# Varying an antibody Fv against a phage tail protein

The target is a phage tail protein from Aeromonadaceae.

Target sequence: MKEATIICDALLEKLASVTSLSDEEQICDSDPQIDQHTPLPLAHFRELSEGKPERRGREWKRTRNIQVDLYQPASAGRAGRDQLLSEVLAALVPSTAGIPLPGTSLLTIAVGNINLEPEEVGSDTLLTSIQFSLTYTASL

Starting Fv, numbered sequentially along each chain: VH: QITLKESGPTLVKPTQTLTLTCTVSGFSRDDYSVNWIRQPPGKALEWLGVIWDDGNAYYNAAFMSRLTITKDNSKNQVVLTMNNMDPVDTATYYCARVYTLGSRQYMKYWGQGTLVTVSS VL: DIQMTQSPSSLSASVGDRVTITCKASQDVDYEVAWYQQKPGKAPKLLIFDAFLAPTGVPDRFSGSGYGTDFTFTISSLQPEDIATYFCQQSDSYPRTFGQGTKLEIK

Predicted complex (target, then binder):
Amino acid sequence: MKEATIICDALLEKLASVTSLSDEEQICDSDPQIDQHTPLPLAHFRELSEGKPERRGREWKRTRNIQVDLYQPASAGRAGRDQLLSEVLAALVPSTAGIPLPGTSLLTIAVGNINLEPEEVGSDTLLTSIQFSLTYTASL
Amino acid sequence: QITLKESGPTLVKPTQTLTLTCTVSGFSRDDYSVNWIRQPPGKALEWLGVIWDDGNAYYNAAFMSRLTITKDNSKNQVVLTMNNMDPVDTATYYCARVYTLGSRQYMKYWGQGTLVTVSS
Amino acid sequence: DIQMTQSPSSLSASVGDRVTITCKASQDVDYEVAWYQQKPGKAPKLLIFDAFLAPTGVPDRFSGSGYGTDFTFTISSLQPEDIATYFCQQSDSYPRTFGQGTKLEIK
Repeated sequence: MKEATIICDALLEKLASVTSLSDEEQICDSDPQIDQHTPLPLAHFRELSEGKPERRGREWKRTRNIQVDLYQPASAGRAGRDQLLSEVLAALVPSTAGIPLPGTSLLTIAVGNINLEPEEVGSDTLLTSIQFSLTYTASL
Repeated sequence: QITLKESGPTLVKPTQTLTLTCTVSGFSRDDYSVNWIRQPPGKALEWLGVIWDDGNAYYNAAFMSRLTITKDNSKNQVVLTMNNMDPVDTATYYCARVYTLGSRQYMKYWGQGTLVTVSS
Repeated sequence: DIQMTQSPSSLSASVGDRVTITCKASQDVDYEVAWYQQKPGKAPKLLIFDAFLAPTGVPDRFSGSGYGTDFTFTISSLQPEDIATYFCQQSDSYPRTFGQGTKLEIK
């Protein structure tokens, strides 16, 4: 369990490296209350579930499912939405041959479903949801 | 962008009560926690206590009998009150904010500190 | 209270050197150790948390490692601006406790 906490802390720091999310108020891990004063874009980091552990000798292979919700002004449009999505993916998912998070037990980060649905009619906020699966090892 | 600043008296006489105020700026939410730490001249840092976002305070047992930490969200202020000051309490007093994401337990933002001298 | 014992208490090194500072906890603190840099007349600055993670903006030359009771802080290639005192801190238990510090000087 502490392995997953460390991995999530490191991913939150990776989100903070995205230039348009560099203010701490633009990243949260609790339910955001979006209003006209909320700095956008905003990223909401969510821990959703953990899959059934698999034994690997003296260690366990574990999977934690997370989601990153990206809120942007409607004025950002399709181009702005795709740009922020690309930046977040680049920050959280290593390119080829990289170790995901050196010093952690993280084995892989897999990108799941990406939901590009607009908010309700008349909304001035865009929402993009990105699912990830974090595979890691833990003692005992 | 997030800043903390300590304010209060820099000279206090023995037996008097010290009151220091930490003002938090550049953060619009009330869900922050503040630690108080002091550093006697030439000595190690000493943790005094913390007040969490829910208003609960935890104190170092060594100071608990004379220490109170309170939080006023309407003013973005955290107040340290320390009774019965003694010359050995001469130190630079810092407030520091706990990082608000997840269950992290480290102090990312520190005030510049204020030196409090306790003497006759 | 958990005592954090740092060594060495002072250290002198040349620019470009690898510098290592250790911290030993009197009880198991898991990963819950932070490292701070304090320059004269200034407040501490967080360099390492969770024993080995760095906040965004901290130069890559700063690193940490350890688990349980034995922790190490490393500067891979010392720079002139690294003149400071370095402290470890445990976050496992109340009260939070700090090492006594390591004063780093550059030849």

Every structure here, and every gain, loss or tie in binding, is computed rather than measured.

## 1. Light F52V

Does light F52V strengthen binding to the target?

Result: Yes, predicted binding is far stronger.

In CDR-L2, light F52 rests against target I6, G103 and T104, whereas valine only grazes I6 and G103. Meanwhile, heavy T100 gains packing and a backbone hydrogen bond with target E24. Removing the bulky ring may let the Fv settle better. This design becomes the current lead.

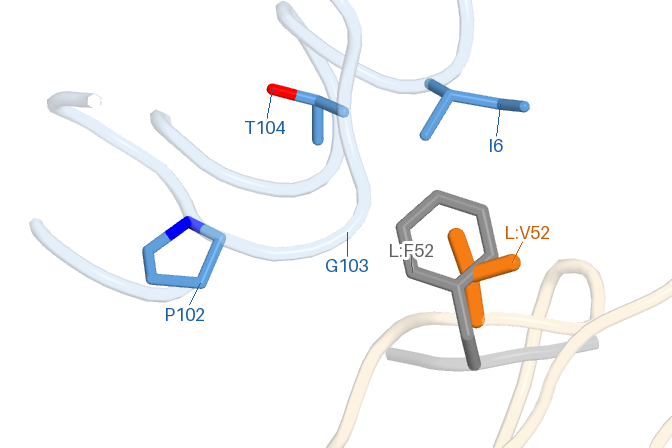
Light F52V beside target I6, G103 and T104, with the old side chain gray, the new one orange and target residues blue. Dashes in these pictures mark polar contacts in a single prediction; the text counts only contacts that most of the models share.

## 2. Heavy S103G/Y109A

Is heavy S103G/Y109A better than the current lead, worse, or tied?

Result: Far worse, by prediction.

Both positions lie in CDR-H3. Heavy 103 trades marginal contact with target T5 and D9 for marginal contact with D29. Alanine loses the tyrosine's packing and hydrogen bond with target E24, and heavy T100 also releases that glutamate. A loosened hold on E24 is a plausible cause, though the mutations are not tested separately.

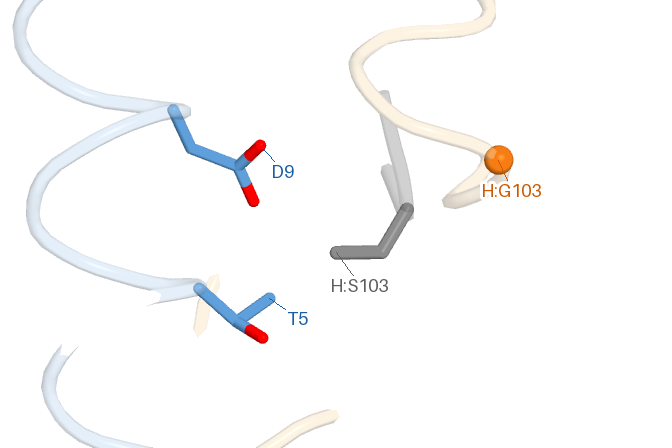
Heavy S103G near target T5 and D9.

## 3. Light Y31T

Does light Y31T make the complex less stable?

Result: Yes, the modelled association is much less stable.

Light Y31, in CDR-L1, lies against K2 and I6 on the target's first helix. Threonine reaches only I6. Heavy S103 gains a backbone hydrogen bond to target D9, while heavy R104 stops packing there. Threonine is probably too short to cover this helical surface.

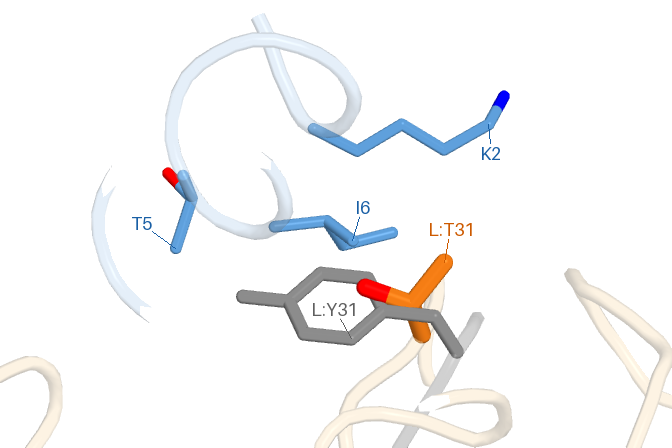
Light Y31T with target K2, T5 and I6.

## 4. Light Y31D

Does light Y31D weaken or strengthen the association?

Result: It greatly weakens the predicted association.

Aspartate also keeps target I6 and loses K2, forming no salt bridge with that lysine despite its opposite charge. Heavy T100 loses its packing against target E24. Both substitutions suggest that light 31 needs the ring's reach and broad surface.

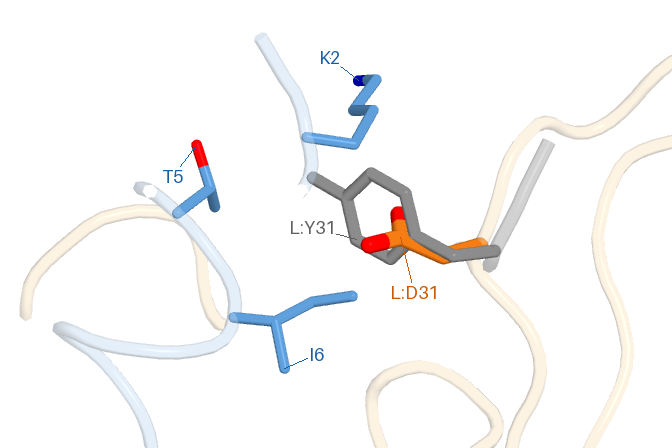
Light Y31D with target K2, T5 and I6.

## 5. Heavy T100N/light T56G

Does heavy T100N/light T56G tighten binding?

Result: No, computed binding gets weaker.

In CDR-H3, asparagine still touches target E24 but loses threonine's hydrogen bonds to it. In CDR-L2, glycine retains only the bond from its backbone to target E13, giving up the other bonds there and the contact with S17. New contacts from heavy Y99 to target E24 and heavy R104 to target D29 apparently do not compensate. Either mutation could be responsible.

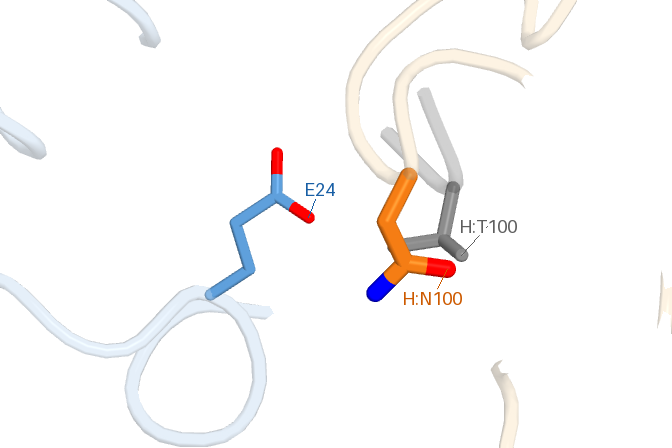
Heavy T100N beside target E24.

## 6. Heavy Y99H

Would you call heavy Y99H better, worse or a tie?

Result: A predicted tie.

This CDR-H3 tyrosine only skims target E13 and E24, while histidine hydrogen-bonds to E13. Heavy L101 picks up target L12 and light Y31 picks up target T5, but heavy R104 loses packing with target D9. An added hydrogen bond need not bring a net gain, and the current lead stays.

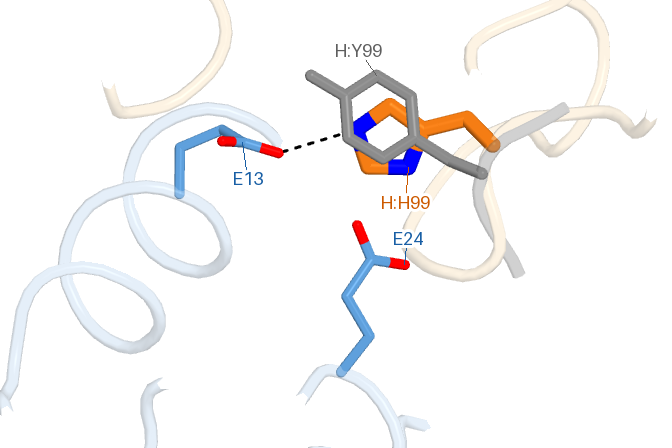
Heavy Y99H with target E13 and E24.

## 7. Heavy G102N

Does heavy G102N destabilize the association?

Result: Yes, the complex is expected to be less stable.

The backbone of heavy G102, in CDR-H3, hydrogen-bonds to D29 in a target loop. Asparagine loses that bond and scarcely reaches target D9, although heavy L101 gains contact with target L12. Glycine may allow a backbone shape that presents the bond to D29.

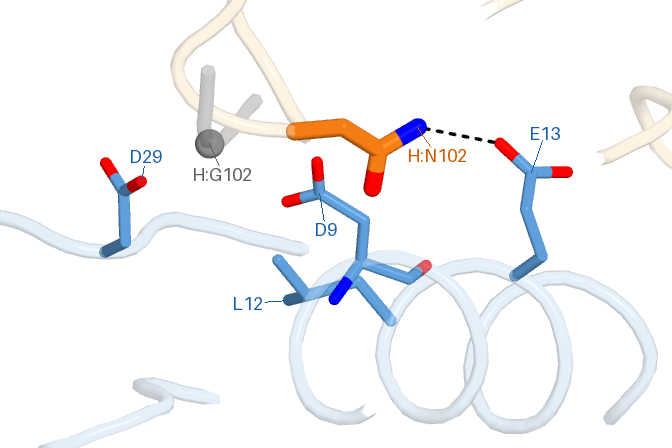
Heavy G102N among target D9, L12, E13 and D29.

## 8. Light F49Y/L53I

Does light F49Y/L53I weaken or strengthen the association?

Result: Neither, according to the prediction.

Light F49, a framework residue, hardly meets target D9 and E13, whereas tyrosine packs against E13 and hydrogen-bonds to it. In CDR-L2, isoleucine keeps leucine's contacts with target D9 and A10 but exchanges I6 for E13. Heavy G102 loses its bond to target D29, and heavy R104 its packing with target D9. Gains and losses may cancel, and neither mutation is kept.

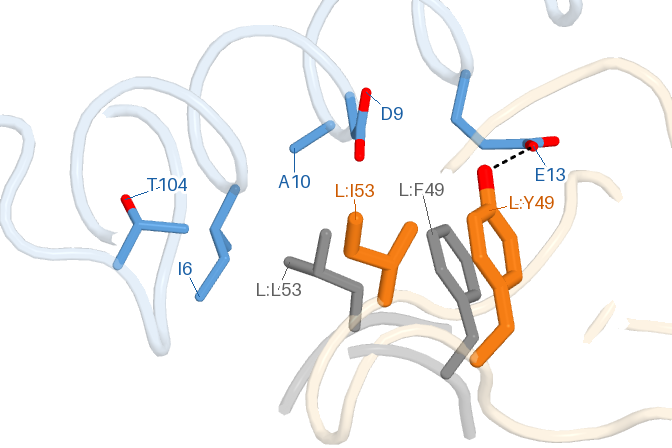
Light F49Y/L53I with target I6, D9, A10 and E13.

## 9. Light V52H

Does light V52H strengthen binding?

Result: No, predicted binding is far weaker.

Valine sits just within reach of target I6 and G103. With histidine, the Fv cannot be placed reliably on the target, so there are no new contacts to interpret. Since phenylalanine also fares much worse than valine, this site probably accommodates rings poorly.

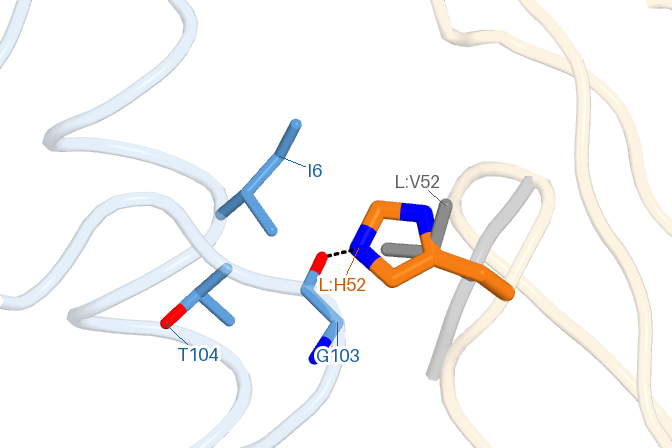
Light V52H near target I6, G103 and T104.

## 10. Light T56Y

How does light T56Y compare: better, worse or tied?

Result: Tied in predicted binding.

Tyrosine keeps the hydrogen bond from its backbone to target E13 and the packing against S17, but loses threonine's other bonds to E13. Those bonds seem dispensable, or replaceable, when a side chain still reaches S17. The current lead is unchanged.

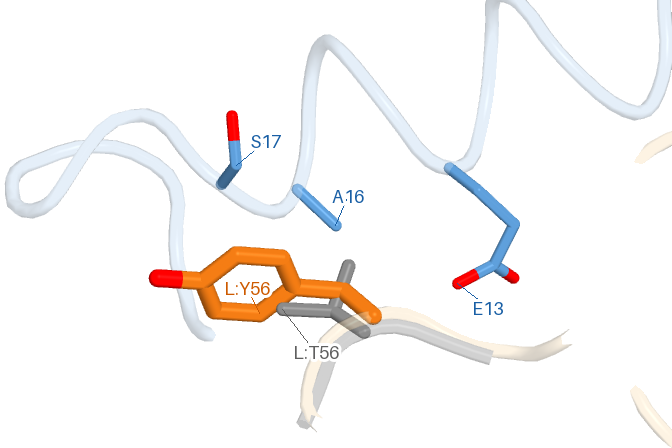
Light T56Y beside target E13, A16 and S17.

## 11. Heavy R97Q/light L53H

Does heavy R97Q/light L53H make the association less stable?

Result: Yes, it is computed to be far less stable.

In the current lead, heavy R97 of CDR-H3 lightly touches target E24, and light L53 lies against target I6, D9 and A10. The variant's placement is too uncertain for contacts to explain the result. Removing positive charge near a glutamate could hurt, as could replacing a well-packed leucine with a polar ring.

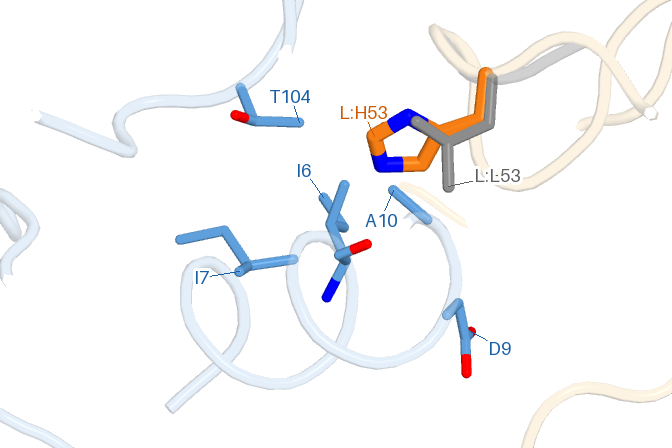
Light L53H, laid onto the current lead's pose, near target I6, D9 and A10.

## 12. Heavy Y99S/light T56N

Does heavy Y99S/light T56N weaken or strengthen the association?

Result: It strengthens the modelled association.

Serine hydrogen-bonds to target E24, which tyrosine only skims. Asparagine keeps the backbone bond to target E13 and the contact with S17, drops threonine's other E13 bonds, and extends the packing to A16. Heavy L101 gains contact with target E24, while heavy R104 and K108 form salt bridges with target D29 and E24 respectively. The smaller serine may help CDR-H3 fit this acidic patch, but either mutation could contribute. Both join the current lead.

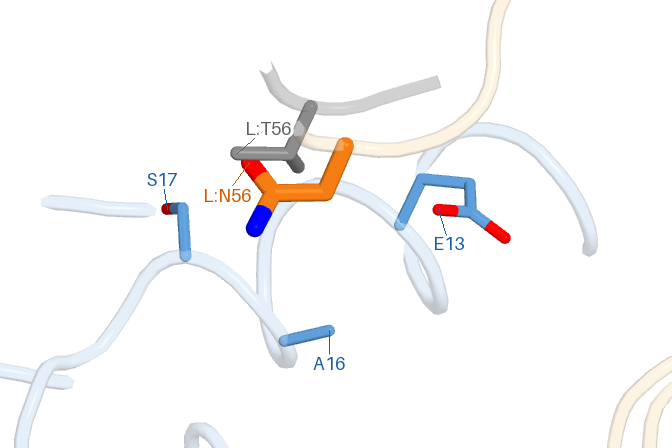
Light T56N beside target E13, A16 and S17.

## 13. Heavy Q105K/light S91V

Does heavy Q105K/light S91V strengthen binding?

Result: Yes, binding is predicted to be stronger.

Neither position, in CDR-H3 and CDR-L3 respectively, makes lasting contact with the target before or after. Elsewhere, heavy I2 gains packing with target E24 and E25, heavy R29 bonds to the backbone of target E25, and heavy K108 loses its salt bridge. The effect is presumably indirect, perhaps through loop shape or added positive charge near an acidic surface. Both mutations are carried forward.

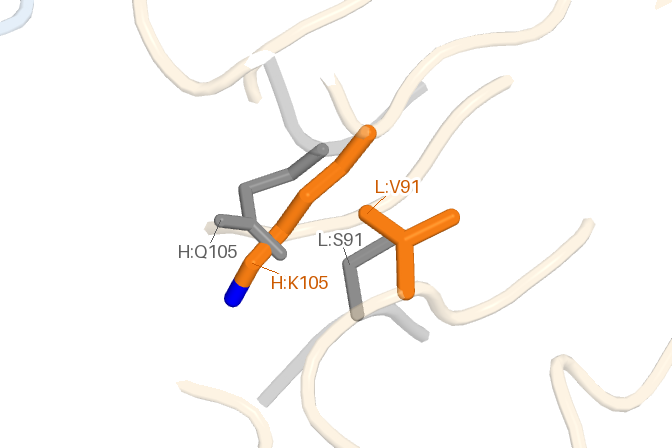
Heavy Q105K/light S91V, with no target residue close enough to draw.

## 14. Light F49Y/N56T

Is light F49Y/N56T better, worse or a tie?

Result: Worse in computed binding.

Tyrosine replaces phenylalanine's packing against target E13 with a hydrogen bond. Threonine regains its extra E13 bonds but loses asparagine's packing with target A16 and its bond to that residue's backbone. Heavy F27 gains a backbone bond to target E25, while heavy I2, L101 and G102 lose target E25, C28 and D29 respectively. Extra bonding to E13 seems insufficient to cover these losses, though neither mutation can be blamed alone.

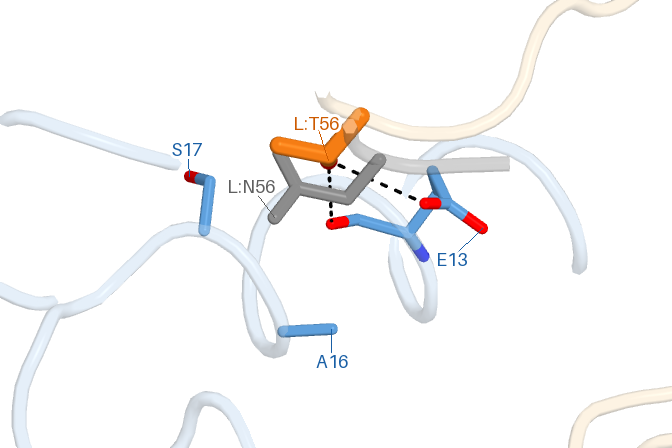
Light N56T beside target E13, A16 and S17.

## What does this target want from a binder?

Design 13 is the best overall, with predicted binding far stronger than at the start and a confidently modelled interface. It carries heavy Y99S/Q105K and light F52V/T56N/S91V.

Final sequence: VH: QITLKESGPTLVKPTQTLTLTCTVSGFSRDDYSVNWIRQPPGKALEWLGVIWDDGNAYYNAAFMSRLTITKDNSKNQVVLTMNNMDPVDTATYYCARVSTLGSRKYMKYWGQGTLVTVSS VL: DIQMTQSPSSLSASVGDRVTITCKASQDVDYEVAWYQQKPGKAPKLLIFDAVLAPNGVPDRFSGSGYGTDFTFTISSLQPEDIATYFCQQVDSYPRTFGQGTKLEIK

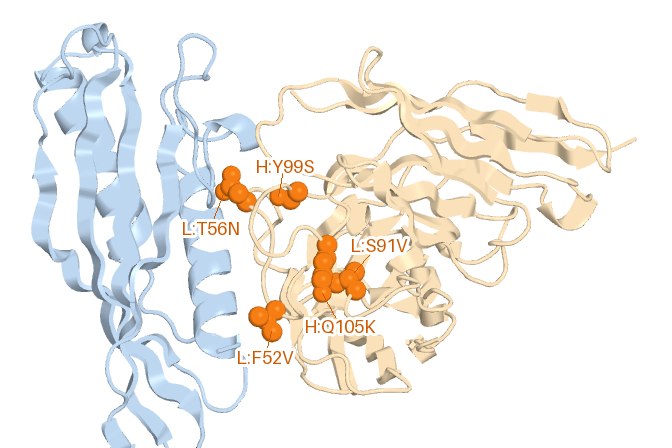
The whole final complex, with the target pale blue, the binder pale orange and side chains that differ from the start as orange spheres.

On the target's acidic stretch from E24 to D29, the predictions favor hydrogen-bond donors and positive charge. Heavy R97, S99, T100 and Y109 surround target E24, while heavy I2 and F27 cover target E25. Hydrophobic heavy L101 meets target I27 and C28, and heavy G102 and R104 hold target D29.

Along the target's first helix, they favor an aromatic at light 31 for target K2 and I6, and an aliphatic at light 53 for target D9 and A10. Light 52 does best with compact valine. Light 56 accepts several side chains that reach target S17, with asparagine also reaching A16.

The predictions argue against rings at light 52, short side chains at light 31, asparagine in place of heavy G102, and combinations that strip hydrogen bonds from target E24. Designs that add hydrogen bonds to target E13 show no predicted gain.